# Designing a minibinder against MraZ

The target is MraZ, a bacterial transcriptional regulator, here from the Terrabacteria group. Its binding site is built largely from helices and loops, with a few strand residues, and mixes hydrophobic side chains with polar and charged ones.

Target sequence: MATLMGEYHHSIDDKGRLIIPAKFREIIGSSFVVTRGLEGCLFVYSQLDWQKVVDQLNTLPFTKKDARNFSRFFLSGAINSEFDKQGRISITSSLKEYAGLTKDCVVIGVGDRLEIWSEDAWQKFFQESQEDFSDIAEHLFDGNLDL

The starting binder has 94 residues in four helices: MSEEEEKRSRRILRAIEFKFQEEVEALKRGEASPEEVLKVFENALKLAKKEADEEIKFEFLFEIVFFIADVAEINPDNPELVKKLREAFMDFFN

This is the structural model for those sequences.
Amino acid sequence: MATLMGEYHHSIDDKGRLIIPAKFREIIGSSFVVTRGLEGCLFVYSQLDWQKVVDQLNTLPFTKKDARNFSRFFLSGAINSEFDKQGRISITSSLKEYAGLTKDCVVIGVGDRLEIWSEDAWQKFFQESQEDFSDIAEHLFDGNLDL
Amino acid sequence: MSEEEEKRSRRILRAIEFKFQEEVEALKRGEASPEEVLKVFENALKLAKKEADEEIKFEFLFEIVFFIADVAEINPDNPELVKKLREAFMDFFN
Repeated sequence: MATLMGEYHHSIDDKGRLIIPAKFREIIGSSFVVTRGLEGCLFVYSQLDWQKVVDQLNTLPFTKKDARNFSRFFLSGAINSEFDKQGRISITSSLKEYAGLTKDCVVIGVGDRLEIWSEDAWQKFFQESQEDFSDIAEHLFDGNLDL
Repeated sequence: MSEEEEKRSRRILRAIEFKFQEEVEALKRGEASPEEVLKVFENALKLAKKEADEEIKFEFLFEIVFFIADVAEINPDNPELVKKLREAFMDFFN
């Protein structure tokens, strides 16, 4: 199974269209799902990987409010989409607003999905990810409460 | 004040992400015992329950839910571990 990897920078046009690199398009397939992502980005899944997401959401206790809201976050915003002849996706105004997509975007592969970020949000996220979390994780998971 | 709580919560989230990634890779290499995986998961649940800010609660849930999925894919012949992870996670909602 091919793995989505890499980071590519492109601009969204005035009509909300964004070029997706051919390498990603080959893996994602001709029909795919775009939804709200975590941390203010968009998630893009192949149909096969989207089904795995749906299956996991179906394991949650539907009688609990937090589980229902979590499922609604992903499912209610999910849209089936296709690439046009130039390899672009059309992003709805609602999803553009959610992710703050106005001009410069970053498309990244993160294993089983693509993520689409505004450049500004990605740079902020990337700077924060430069912190060494291995030491913090060791302290927290060894039961050390001196934070 | 709410911004400072969110920053702390995000640091904890990233530590959980890092630790889960380590455990998944260790499990793939056959270097993690089921007991270790469960302990790491239970500790992550405690941290998430105590420290998750409402603004990023879904990020915590995403990591927790899909860690169970990752473990299940790696060890399809060990239903007891996955069962224990799911039971612990259901208690998280209570």

All structures and effects described here are computed predictions, with no experimental measurement behind them.

In the starting model, binder helices 1 and 2 meet the target's C-terminal region, around F133 to L147. Helix 3 lies against target L38, F70 and their neighbours, while helix 4 reaches the stretch from target T59 to A67. Each mutant is made from, and compared with, the best design so far, called the incumbent.

## A15->W + E59->R + M90->Y

This mutant is expected to reduce affinity sharply. In the incumbent, binder A15 sits against target I136 and A137, E59 against target L38 and E39, and M90 against target P61. The mutant cannot be placed reliably, so its contacts are unknown. Tryptophan may be too large for the alanine's space, although any of the three mutations could be responsible.

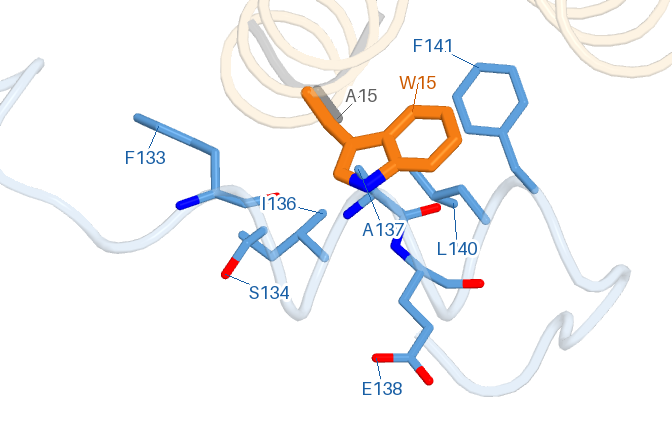
A15->W, overlaid on the incumbent's pose near target I136, A137 and L140, with the old side chain gray, the new one orange and target residues blue. Dashes in these pictures mark polar contacts in a single prediction; only those that persist from model to model count as bonds in the text.

## R10->H + E17->D + A44->S

Together these mutations are expected to reduce affinity greatly. Binder R10 originally forms a salt bridge with target E39, E17 lies near that same acid, and A44 touches target F141. No dependable pose emerges afterwards. Histidine, being mostly neutral, could weaken the salt bridge, and serine brings a hydroxyl to a nonpolar contact.

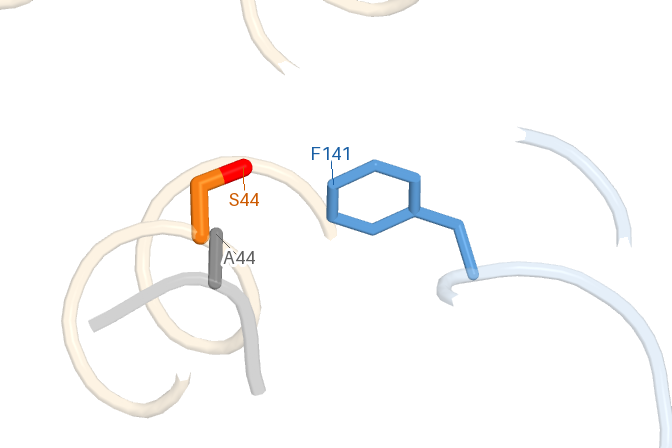
A44->S beside target F141.

## A15->Y + F66->K

A large reduction in affinity is expected, and the binding pose is uncertain. Tyrosine again puts a big ring where binder A15 meets target I136 and A137. On helix 3, lysine replaces a phenylalanine resting against target V53 and Q56. Crowding and the loss of hydrophobic packing are both plausible causes.

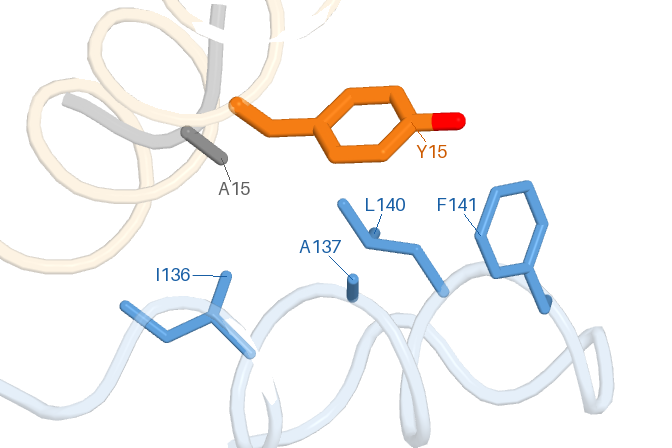
A15->Y among target I136, A137, L140 and F141.

## R14->Q + K19->L

This pair is expected to reduce affinity substantially. On helix 1, binder R14 lies against target F125 and F133, and K19 against target F141. Long, positively charged side chains can suit aromatic rings, and this region of the target also carries several acids. Removing two positive charges may therefore be costly, though there is no trustworthy mutant pose to inspect.

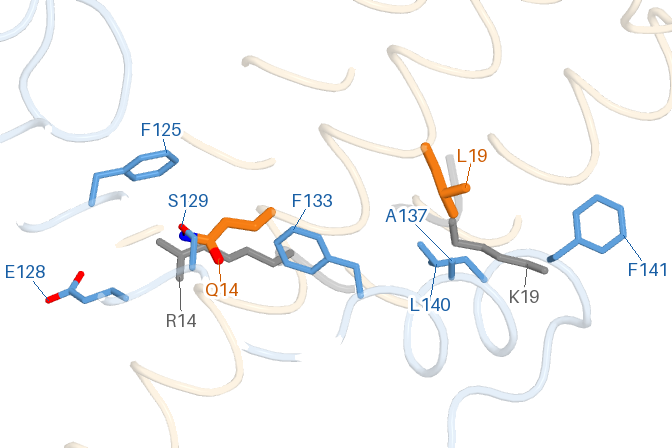
R14->Q + K19->L with target F125, E128, F133 and F141.

## R11->K + E59->D + F66->H

The expected effect is a steep reduction in affinity. In the incumbent, binder R11 pairs with target E131 and touches F133, while binder E59 meets target L38 and E39, and binder F66 meets target V53 and Q56. The mutant has no reliable pose. The first two mutations preserve charge, which casts suspicion on the more polar ring at position 66 without isolating it.

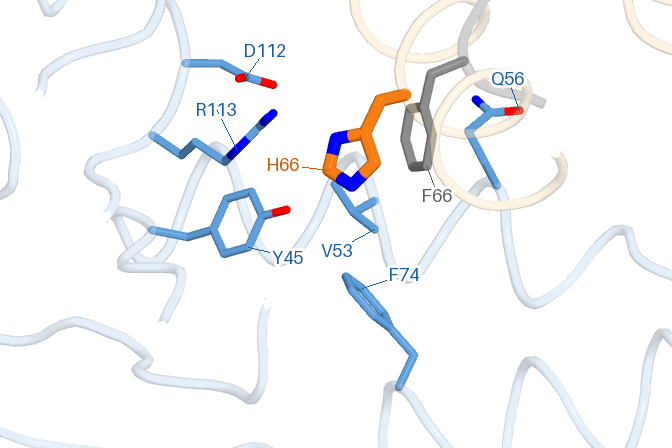
F66->H with target Y45, V53, Q56, F74, D112 and R113.

## A44->G

On its own, this mutation is expected to reduce affinity severely. Binder A44 contacts target F141, and with glycine there the complex is no longer modelled with confidence. Glycine both removes a methyl group and favors helices less than alanine, so the cost may come from poorer packing, a less stable helix 2, or both.

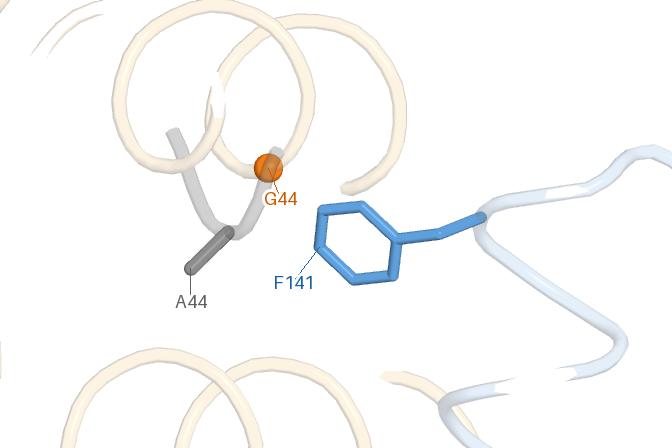
A44->G next to target F141.

## N43->R + L61->I

This mutant is expected to enhance affinity. Binder R43 keeps the asparagine's contact with target F141 and adds a hydrogen bond to the backbone of target L140. Binder I61 touches target F70, as the leucine does. Elsewhere, binder I12 gains contact with target L140, while binder N94 loses its hydrogen bond to target K64.

Arginine's long reach to the backbone is an appealing explanation, but the two mutations are not separated. Both are carried forward in the new incumbent.

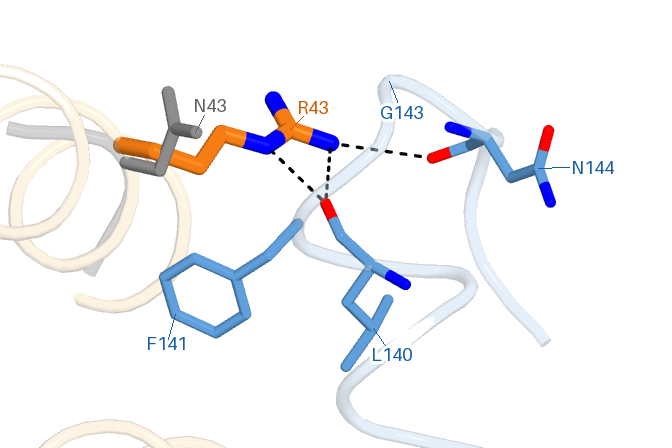
N43->R with target L140, F141, G143 and N144.

## E51->Y

Enhanced affinity is expected from this single mutation. Binder E51 has no consistent partner on the target, whereas Y51 hydrogen-bonds to the backbone of target L147. Binder R8 and I12 also gain contact with L147, and binder F18 with target F133. Tyrosine holds a hydrogen-bond donor at the end of a rigid ring, and it removes a negative charge near the target's acidic tail. Either feature could help that tail settle against the binder. Y51 joins the incumbent.

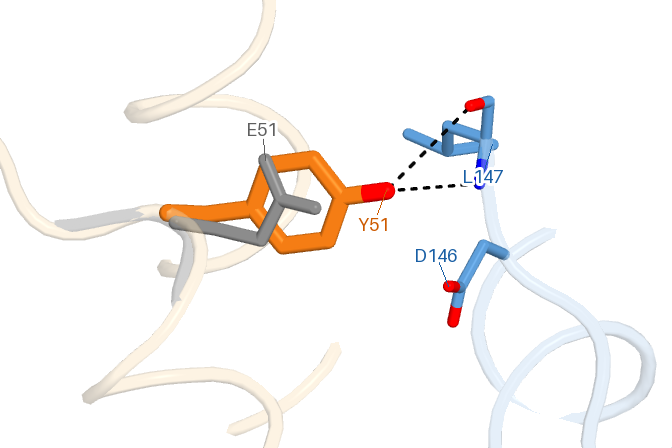
E51->Y near target D146 and L147.

## F18->K

Lysine here is expected to reduce affinity. Binder F18 lies against target F133 and S134; K18 touches S134 and A137 but leaves F133. Binder R8 also loses target L147, and R43 loses its hydrogen bond and packing with target N144. A flexible, charged chain seems a poor substitute for contact between two rings, and F18 stays.

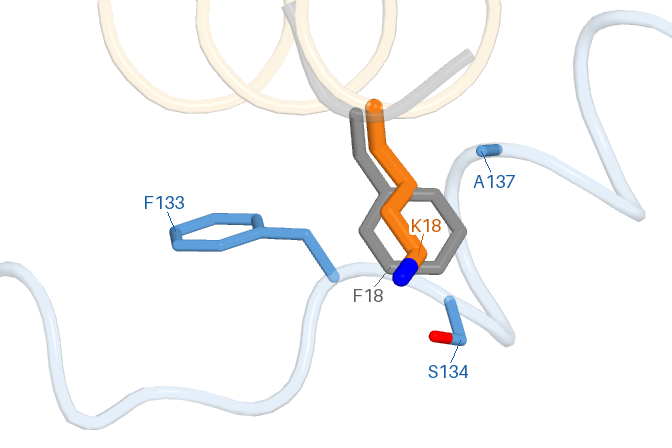
F18->K with target F133, S134 and A137.

## R11->K + E59->D + V65->L

The combination is expected to enhance affinity. Binder L65 keeps the valine's contact with target Q56 and extends to target L60. Binder K11 gives up the salt bridge to target E131 and only grazes the target. Binder D59 still touches target L38 but loses its packing and backbone hydrogen bond with target E39, whose like charge remains close. Elsewhere, binder K50, F89 and N94 gain contacts with target D146, L60 and K64, respectively, and binder R14 leaves target F125.

Better hydrophobic packing around target L60 may outweigh the losses, though L65 is not tested alone. All three mutations pass into the incumbent. Since R11->K + E59->D is tolerated here, F66->H becomes a stronger suspect in the earlier triple mutant, with the caveat that the backgrounds differ.

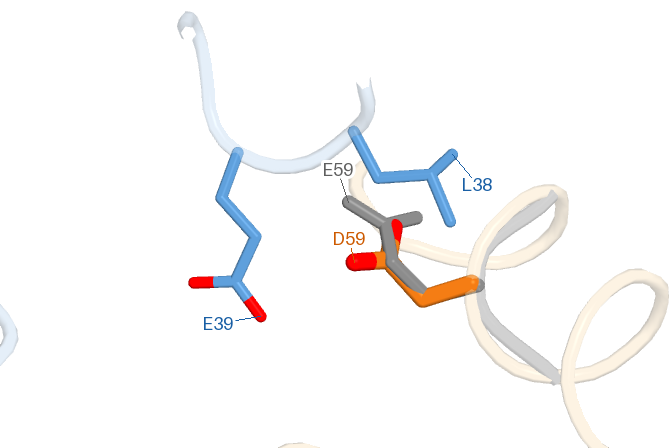
E59->D beside target L38 and E39.

## V40->T + F66->H + E73->D

These mutations are expected to reduce affinity. Binder T40 retains the valine's contact with target F141, and position 73 goes from no steady contact to brushing target K52. The clearest change is that binder H66 leaves target V53 and Q56 and only skims D112 and R113. Binder K50 also stops packing against target D146. Lost packing at position 66 probably contributes.

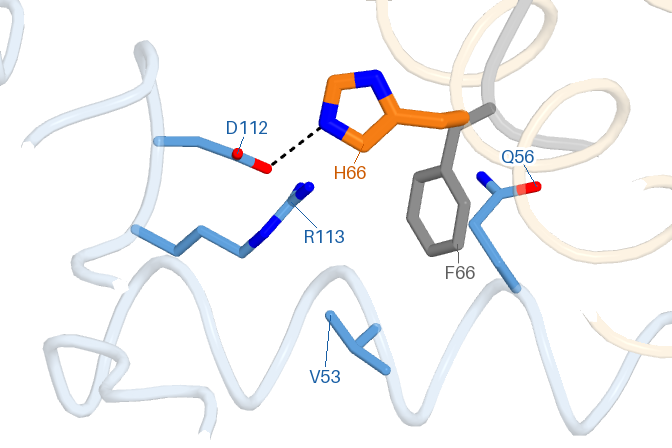
F66->H with target V53, Q56, D112 and R113.

## R86->Q

A reduction in affinity is expected. From helix 4, binder R86 hydrogen-bonds to target Q56 and T59 and rests against T59, whereas Q86 makes no lasting contact. Glutamine can also donate hydrogen bonds, but it is shorter and uncharged, and apparently cannot hold these partners. The incumbent keeps R86.

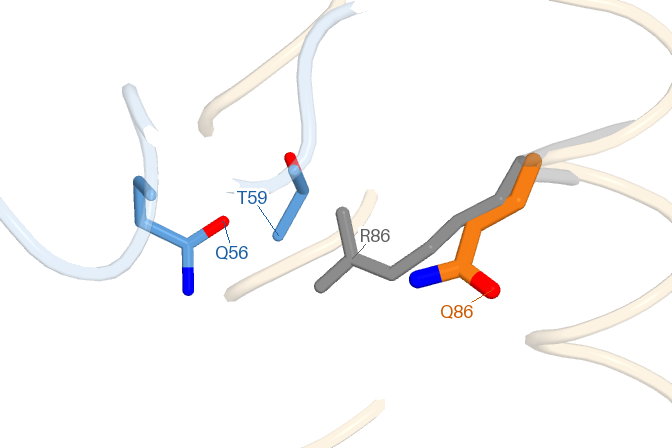
R86->Q near target Q56 and T59.

## F58->D + F66->H

Replacing these two rings is expected to reduce affinity. Binder F58 spans target N69, F70 and F73, while D58 reaches only F70. Binder H66 again trades target V53 and Q56 for marginal contacts. A short carboxylate is generally a poor match for an aromatic surface, so both mutations may carry a cost.

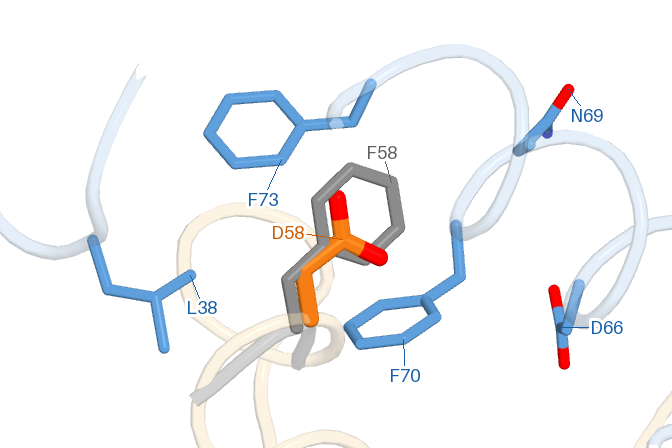
F58->D with target L38, D66, N69, F70 and F73.

## F66->H

By itself, histidine at this position is expected to reduce affinity. The phenylalanine's contacts with target V53 and Q56 give way to a faint touch on D112 and R113, and binder L65 shifts from target Q56 to F70. This isolates a cost at position 66, probably because a smaller, more polar ring suits the surface around target V53 less well. It also means that the earlier mutants containing H66 cannot establish that their other mutations are harmful.

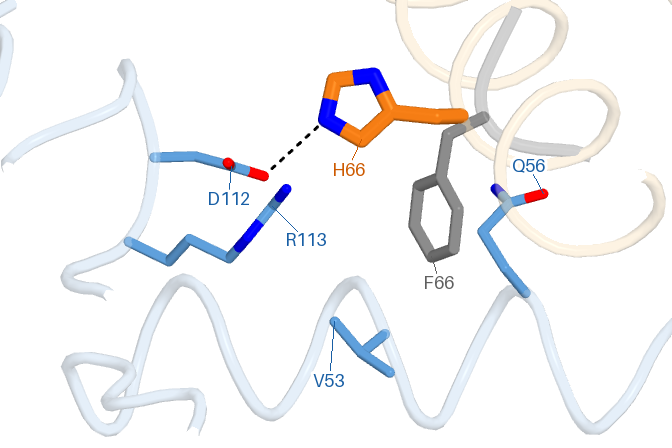
F66->H shown against target V53, Q56, D112 and R113.

## F58->D + F62->L

This pair is expected to reduce affinity sharply. Binder D58 keeps target F70 and F73 but loses N69. Binder F62 sits among target L38, F43, F70, F74 and R113, and L62 keeps all but R113. Nearby contacts rearrange too: binder F66 moves from target V53 and Q56 to F43, and binder R86 loses its hydrogen bond to target T59. Leucine may touch the same hydrophobic pocket while filling it less well.

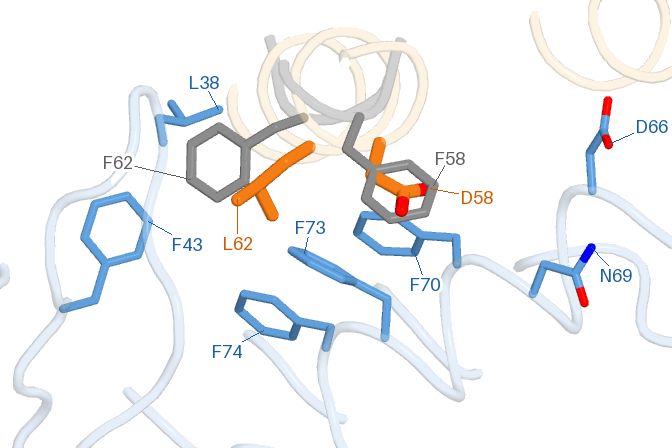
F58->D + F62->L with target L38, F43, N69, F70, F73 and F74.

## V40->T + F62->L

Greatly reduced affinity is expected here. Binder T40 still meets target F141, and L62 again loses only target R113. Binder R14 and D59 gain contacts, but K19 loses its salt bridge to target D142 and R43 lets go of target N144. Both mutants containing L62 fare much worse than the incumbent, which suggests that the aromatic ring matters, although F62->L is never tested alone.

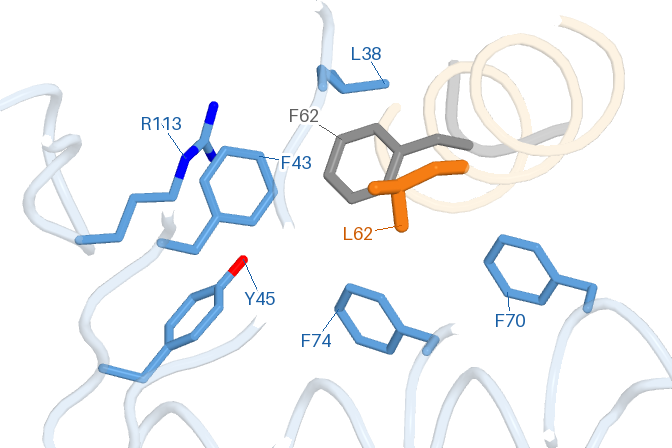
F62->L among target L38, F43, Y45, F70, F74 and R113.

## F58->D + R86->Q

This mutant is expected to reduce affinity. Binder D58 holds only target F70, losing N69 and F73, and binder Q86 scarcely reaches target T59, without the arginine's hydrogen bonds. Further along the binder, F89 loses target L60 and N94 loses its bond to target K64. R86->Q is already unfavorable alone, so the share due to D58 remains uncertain.

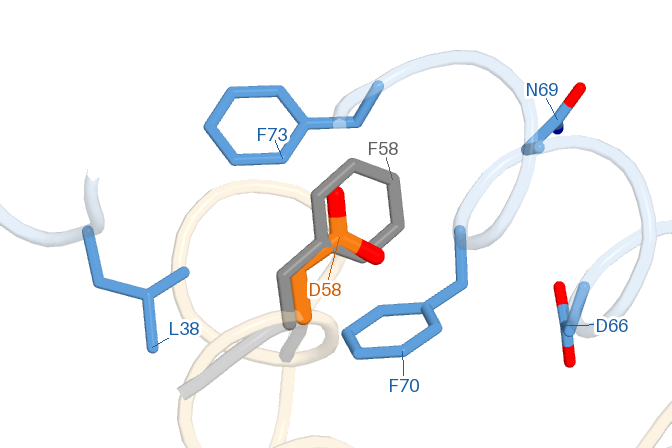
F58->D near target D66, N69, F70 and F73.

## The overall best design

The best design carries R11->K + N43->R + E51->Y + E59->D + L61->I + V65->L. Together these mutations are expected to enhance affinity greatly over the start, and the interface is modelled with confidence.

Final sequence: MSEEEEKRSRKILRAIEFKFQEEVEALKRGEASPEEVLKVFERALKLAKKYADEEIKFDFIFEILFFIADVAEINPDNPELVKKLREAFMDFFN

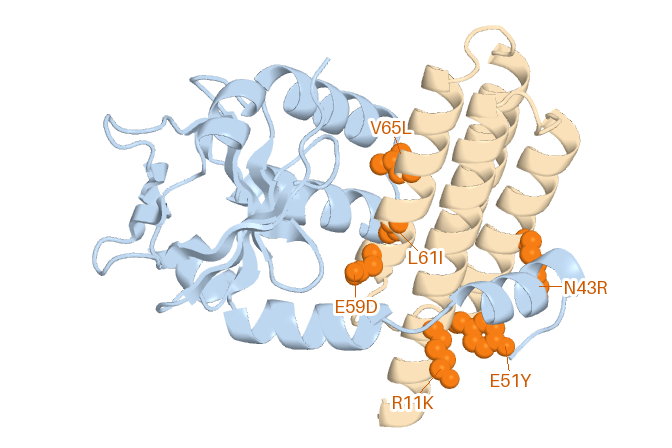
The whole final complex, with the target pale blue, the binder pale orange and side chains that differ from the start as orange spheres.

## What MraZ wants from a binder

The predictions favor an aromatic, hydrophobic face on helix 3: binder F58 against target F70 and F73, F62 in the pocket of target L38, F43, F70 and F74, and F66 against target V53 and Q56. Binder I61 and L65 extend this face, though each arrives with other mutations.

Against the target's C-terminal region, they favor small alanines at binder positions 15 and 44, a ring at 18 beside target F133, and long basic side chains at 14 and 19. Around this packing, they favor far-reaching hydrogen-bond donors: binder R43 and Y51 for the backbone of the target's tail, and R86 for target Q56 and T59.

The clearest things to avoid, each predicted to weaken binding alone, are lysine at binder position 18, glycine at 44, histidine at 66 and glutamine at 86. Bulky rings at 15, aspartate at 58, leucine at 62 and the loss of charge at 14 and 19 also look unfavorable, on the less direct evidence of combined mutations.